# Substitutions in a minibinder against a Pseudoalteromonas response regulator

The most distinctive residue at this site was a phenylalanine on a target helix, with a second phenylalanine beside it and acidic side chains all around. The target was a Pseudoalteromonas response regulator with CheY-like receiver, AAA-type ATPase and DNA-binding domains, although this sequence may cover only one domain.

Target: MRLLWIDDEKDNFFFETMLLEEEGFTLDWATTIPEAAKLLNQHYYDGILLDQQIKDISQPIDSDLVVWMGTLFICWLKNRRVHLDQQLLELLEKLKTCPVPKESNTTTPILIISGFYDSDVQKTINQLCDGRIKRTTKPLEEAELLNFTRSLEIGKHHD

Starting 63-residue minibinder: QSAAERRARYLRILKKLRKKLKKLQREIQEAEEEGDEDKEERIFKQFQKLRKKFRKYVKAFNQ

In silico complex, binder last:
Amino acid sequence: MRLLWIDDEKDNFFFETMLLEEEGFTLDWATTIPEAAKLLNQHYYDGILLDQQIKDISQPIDSDLVVWMGTLFICWLKNRRVHLDQQLLELLEKLKTCPVPKESNTTTPILIISGFYDSDVQKTINQLCDGRIKRTTKPLEEAELLNFTRSLEIGKHHD
Amino acid sequence: QSAAERRARYLRILKKLRKKLKKLQREIQEAEEEGDEDKEERIFKQFQKLRKKFRKYVKAFNQ
Repeated sequence: MRLLWIDDEKDNFFFETMLLEEEGFTLDWATTIPEAAKLLNQHYYDGILLDQQIKDISQPIDSDLVVWMGTLFICWLKNRRVHLDQQLLELLEKLKTCPVPKESNTTTPILIISGFYDSDVQKTINQLCDGRIKRTTKPLEEAELLNFTRSLEIGKHHD
Repeated sequence: QSAAERRARYLRILKKLRKKLKKLQREIQEAEEEGDEDKEERIFKQFQKLRKKFRKYVKAFNQ
């Protein structure tokens, strides 16, 4: 199975990478949303590991806005709607310049890896979570990672 | 030191650093929940220094 990990500091996940490769997963990495979009246009993914604070390198992003970037990515990829102020709507509109993902990737399960945020960000993460979009907090524990990846195998074979 | 012994040594160092990094990250969360901003900032600086060291050893292990 093939996973996309969206995080700008790959080396922080040295042991998690070793664990997933030993379990037989292929890992692709993206350090920005445009990179992730290119990969989602080119390949099918069985799962996505998403840093909530992933950066968009197309423009400088205010530190108050960066905490929303994982939410915006999900809104773009899955055509999901949450309440966003005007600045966030403008950022979401700019994501439309990214390559269009393969249709098969619009239903790909996501594990959101997040810190603690103010109540507005936290509420929108909770609104996005469902049977296919899960959330875990930092530090990322190996048990939570394996719970997510094992759920991908069950989901694929259930059909 | 053989290549295998050097890689094993780096791996042991990385395991110790990971354990300490996870401990520091939990301590940052505890300080944040307590509202102790000075403690949170102090521990975060320690965390950043140690994470930089961790990444340095990852690069060395991969070379």

All structures and binding effects described here came from computational prediction, and none was measured at the bench.

That phenylalanine was target F15, and its neighbour was F14. In the starting model, binder L11, L14, K15 and R18 on helix 1 and F54, V58 and F61 on helix 2 gathered around the pair. Binder R18, K22, R55 and K59 formed salt bridges with target E142, E141, E9 and D11, respectively. Every substitution below was in the binder, and each mutant was compared with the parent, meaning the best design up to then.

## 1. R18->W and F54->S

The R18->W, F54->S mutant showed greatly reduced predicted binding. In the parent, R18 lay against target F15 and paired with E142, while binder F54 covered target N12, F14 and F15. The mutant could not be placed reliably. Serine would leave much of that aromatic surface uncovered, but its effect could not be separated from the tryptophan's.

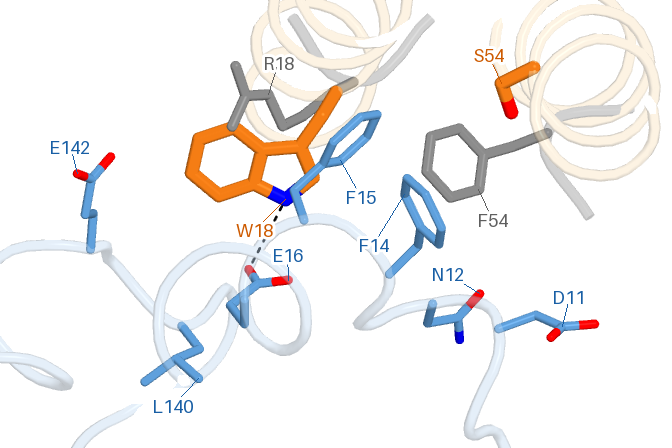
R18->W and F54->S near target N12, F14, F15 and E142, with old side chains in gray, new ones in orange and target residues in blue. The close-ups each come from a single predicted structure, whose polar contacts are dashed; some don't hold up in repeat predictions, and the text doesn't count them.

## 2. L11->I and R18->F

L11->I with R18->F: a far worse predicted binder. Binder L11 had touched both target phenylalanines, and isoleucine branches closer to the backbone, giving it a different shape. Phenylalanine at 18 could not keep the salt bridge to target E142. Either change may have mattered, but there was no trustworthy complex to inspect.

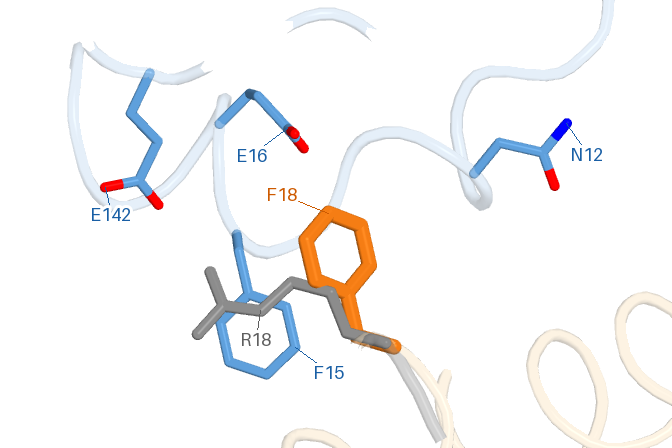
R18->F, overlaid on the parent's pose, beside target F15, E16 and E142.

## 3. K59->N and N62->M

Following K59->N and N62->M, the binder was predicted to bind much more weakly. Near the end of helix 2, K59 had paired with target D11, whereas N62 only grazed target F14. Losing the charge pair seemed the likelier cause, though the mutant gave no dependable geometry to confirm it.

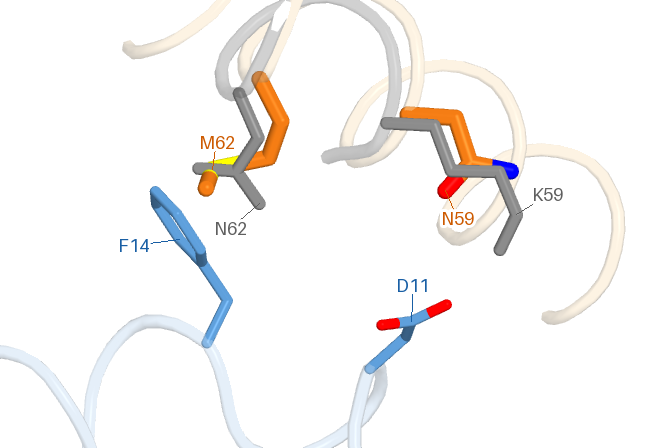
K59->N and N62->M with target D11 and F14.

## 4. R18->Y and F54->L

The R18->Y, F54->L mutant showed sharply reduced binding in the prediction. Both original side chains had rested on target F15, and their replacements left the docking uncertain. Tyrosine removed the charge facing target E142, while leucine kept position 54 hydrophobic but gave up a flat ring that probably suited the target's aromatic pair.

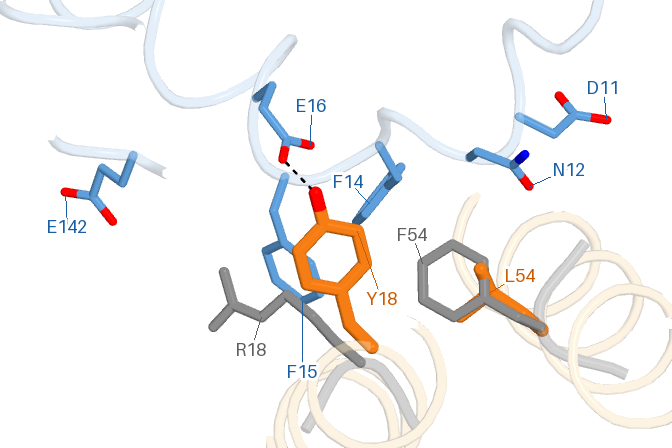
R18->Y and F54->L around target N12, F14, F15 and E142.

## 5. L14->A and R18->H

L14->A with R18->H: essentially no change in predicted binding. Binder A14 still touched target F15 but no longer reached F14, with which binder F54 also lost contact. H18 stayed against target F15 and hydrogen-bonded to E16, replacing the E142 salt bridge. Binder K22 left target E141 for E16 and the L140 backbone. The new polar contacts may have offset the lost packing, and the starting design remained the parent.

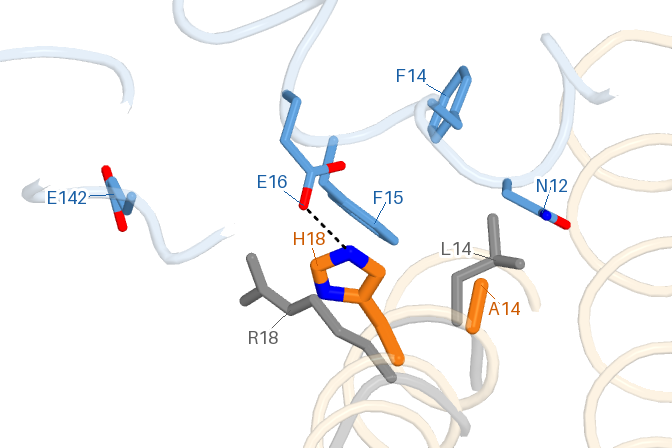
R18->H and L14->A beside target F14, F15, E16 and E142.

## 6. L14->R and Q25->W

Following L14->R and Q25->W, modelled binding was far weaker. On helix 1, L14 had sat against target F14 and F15, and Q25 against the target loop at K138 and P139. No reliable arrangement emerged. A charge in the hydrophobic patch or a bulky ring against the loop could each explain that.

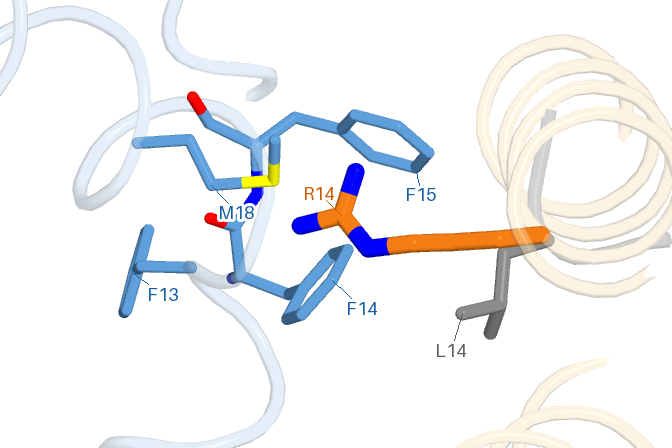
L14->R, superimposed on the parent's pose, near target F13, F14, F15 and M18.

## 7. R55->Y and N62->R

The R55->Y, N62->R mutant showed reduced predicted binding. Binder R55 had made a salt bridge to target E9 and a hydrogen bond to N12, whereas Y55 simply leaned on target D11 and N12. New salt bridges, from binder R62 to target D11 and binder R18 to target E16, apparently did not compensate. This suggested that where a positive charge sat on helix 2 mattered.

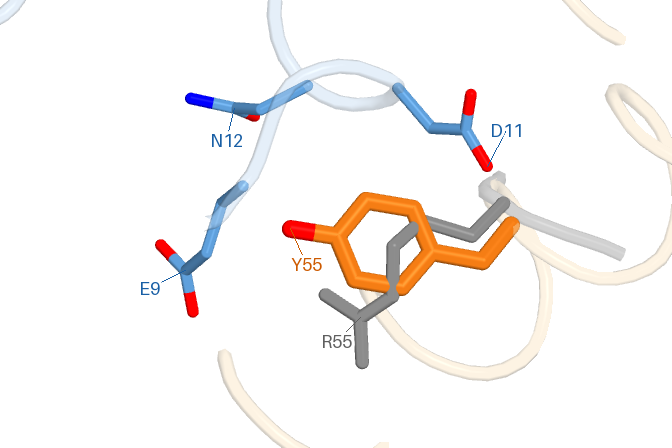
R55->Y with target E9, D11 and N12.

## 8. R26->H and F54->M

R26->H with F54->M: a worse binder by prediction. M54 kept contact with target N12 but lost both phenylalanines, and H26 gave up the arginine's faint contact with target P139 and E141. The binder shifted, its K22 moving from target E141 to E142 and its R55 losing the bridge to target E9. A flexible methionine may have anchored helix 2 less well than the ring.

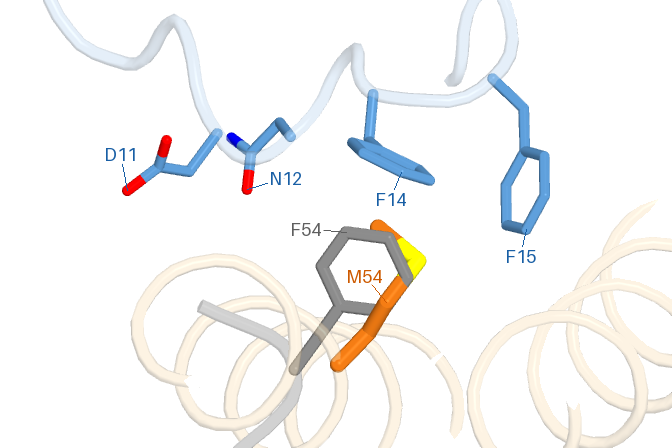
F54->M next to target D11, N12, F14 and F15.

## 9. R51->F and R55->N

Following R51->F and R55->N, the binder was expected to bind much more weakly. R51 had only brushed target E9 and N12, while R55 engaged both directly. The mutant had no convincing placement, plausibly because helix 2 had lost positive charge opposite an acidic part of the target.

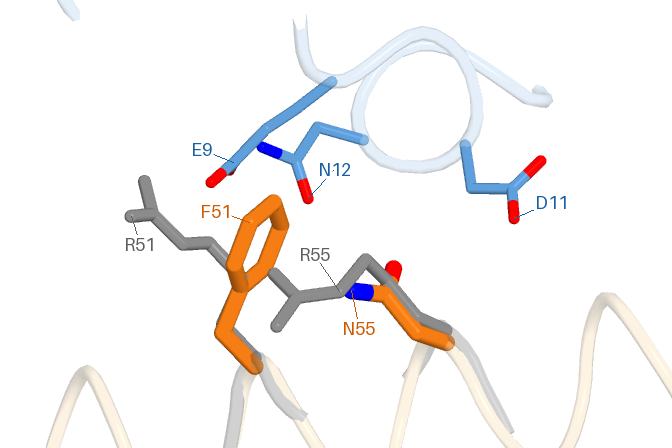
R55->N and R51->F, laid onto the parent's pose, with target E9, D11 and N12.

## 10. R18->L and R51->M

The R18->L, R51->M mutant showed much poorer computed binding. Leucine could not reproduce the bridge from binder R18 to target E142, and methionine removed a charge near target E9. Weaker electrostatic attraction was a reasonable guess, but the complex was too uncertain to reveal new contacts.

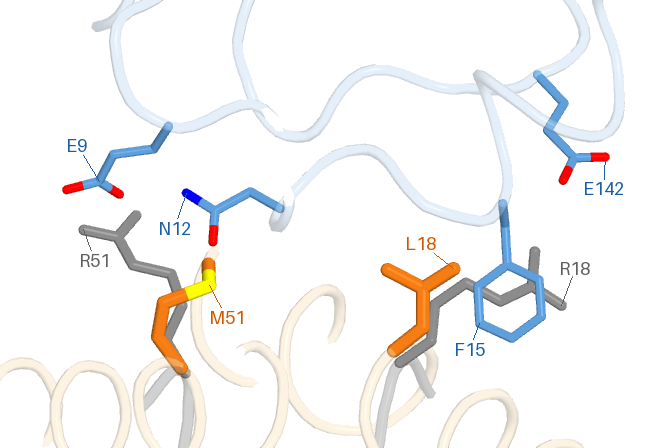
R18->L and R51->M, overlaid on the parent's pose, near target E9, N12, F15 and E142.

## 11. Q29->R and K52->P

Q29->R with K52->P: a better predicted binder, and the new parent. R29 kept the hydrogen bond to the target K138 backbone and exchanged packing on F116 for a hydrogen bond to T137. Elsewhere on helix 1, R18 and K22 both gained salt bridges to target E16, and K22 left target E141 and reached the L140 backbone.

Position 52 had no stable target contact before or after. Proline usually strains a helix, so it may have altered helix 2, but the contacts did not explain its role. Both substitutions were carried forward.

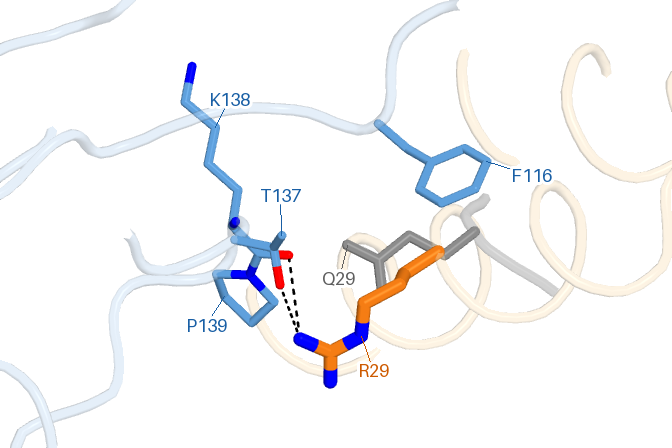
Q29->R beside target F116, T137, K138 and P139.

## 12. L14->T and V58->A

Following L14->T and V58->A, predicted binding fell steeply. Both original residues had contacted target F14, one from each helix, and the mutant could not be docked with confidence. Alanine at binder position 14 had been tolerated in mutant 5, so size there was an incomplete explanation. Threonine's polarity, the smaller side chain at 58, or both may have been responsible.

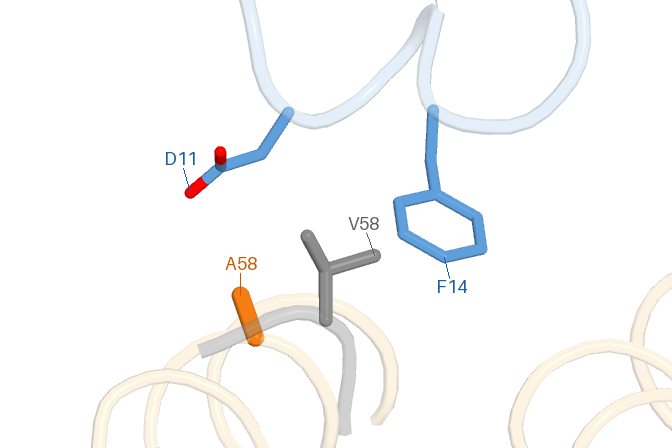
V58->A, superimposed on the parent's pose, with target D11 and F14.

## 13. L11->Y and R18->W

The L11->Y, R18->W mutant showed improved predicted binding and became the parent. Where L11 had by now touched only target F15, Y11 also reached target M18. W18 gave up the arginine's salt bridges but lay against target F15, E16 and E142 and hydrogen-bonded to E16. Binder R29 lost its bond to target T137.

Tryptophan offers a broad ring and an NH donor, which seemed to suit this boundary between aromatic and acidic residues. The same substitution had fared badly in mutant 1, casting suspicion on F54->S there, although the parents differed too.

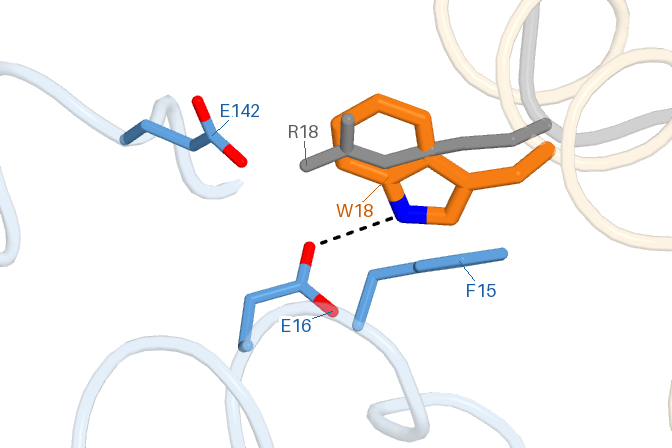
R18->W with target F15, E16 and E142.

## 14. R51->K and F54->W

R51->K with F54->W: a worse binder in the model. K51 hydrogen-bonded to target N12, where arginine had only packed. W54 kept contact with target F14 and F15 and bonded to the D11 backbone. However, binder R55 lost its contacts with target D11 and N12, and binder V58 came off target F14. The larger ring apparently gained its contacts at its neighbours' expense.

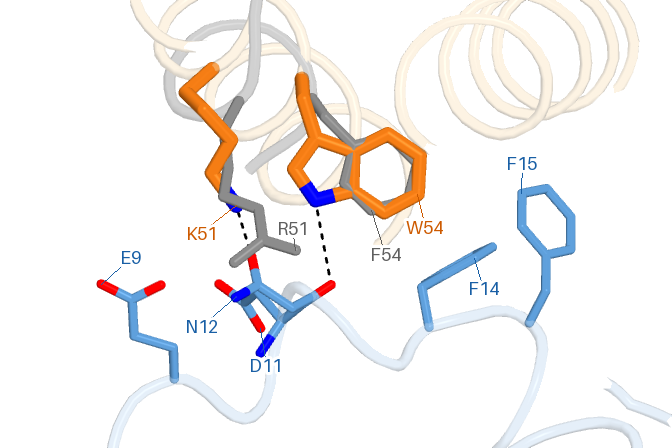
F54->W and R51->K among target E9, D11, N12, F14 and F15.

## 15. Y11->E and R51->K

Following Y11->E and R51->K, computed binding was much weaker. Binder Y11 had covered target F15 and M18, and binder R51 had touched target N12. No credible complex resulted. Since K51 had allowed a defined pose in mutant 14, the likelier culprit was glutamate, a negative charge facing a hydrophobic patch on an acidic target.

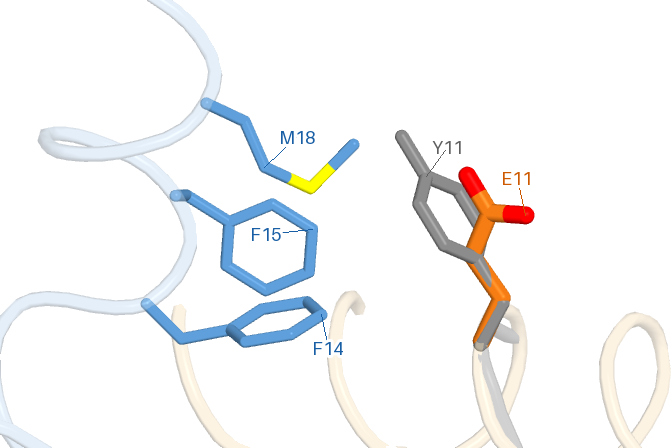
Y11->E, laid onto the parent's pose, near target F14, F15 and M18.

## 16. K22->N and V58->E

The K22->N, V58->E mutant showed a large drop in predicted binding. Binder K22 had linked to target E16 and the L140 backbone, which a short, neutral asparagine would struggle to do. E58 put an acid where valine had met target D11 and F14. Both changes looked unfavorable, but the mutant's placement was unresolved.

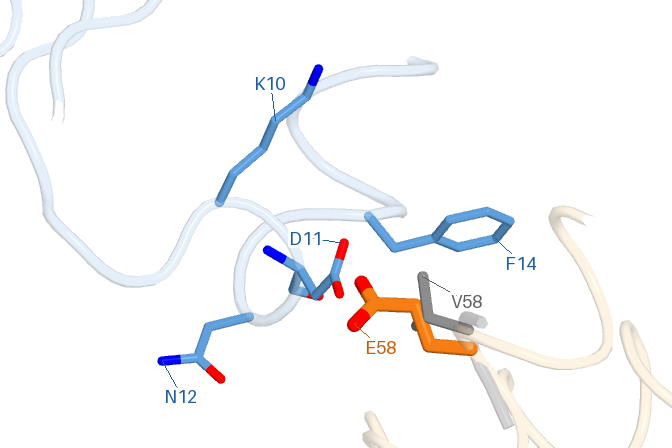
V58->E, overlaid on the parent's pose, beside target K10, D11, N12 and F14.

## The final design and what the target wanted

The best design was mutant 13, carrying L11->Y, R18->W, Q29->R and K52->P. It was predicted to bind far better than the start, with a confidently modelled interface.

Final sequence: QSAAERRARYYRILKKLWKKLKKLQREIREAEEEGDEDKEERIFKQFQKLRPKFRKYVKAFNQ

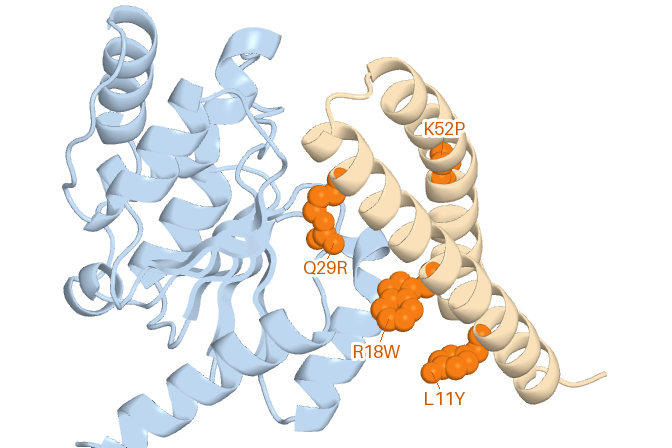
The whole final complex, with the target in pale blue, the binder in pale orange and side chains that differ from the start as orange spheres.

The predictions favored a hydrophobic cover over target F14 and F15, built from binder Y11, L14, W18, F54, V58 and F61. Tyrosine at 11 and tryptophan at 18 were favored as a pair, extending that cover to target M18 and E16. Phenylalanine remained the preferred residue at 54: mutants with serine, leucine, methionine or tryptophan all did worse, though each carried a second substitution.

Around this core, the predictions favored long, positive side chains, with binder K22 facing target E16, R26 facing E141, R55 facing E9 and K59 facing D11. Binder R29 and P52 were favored together, though neither was among the final interface's main contacts. The changes to avoid, judging from paired substitutions, were charged residues at binder positions 11, 14 or 58, replacing F54, trimming V58, and neutralizing K22, R55 or K59.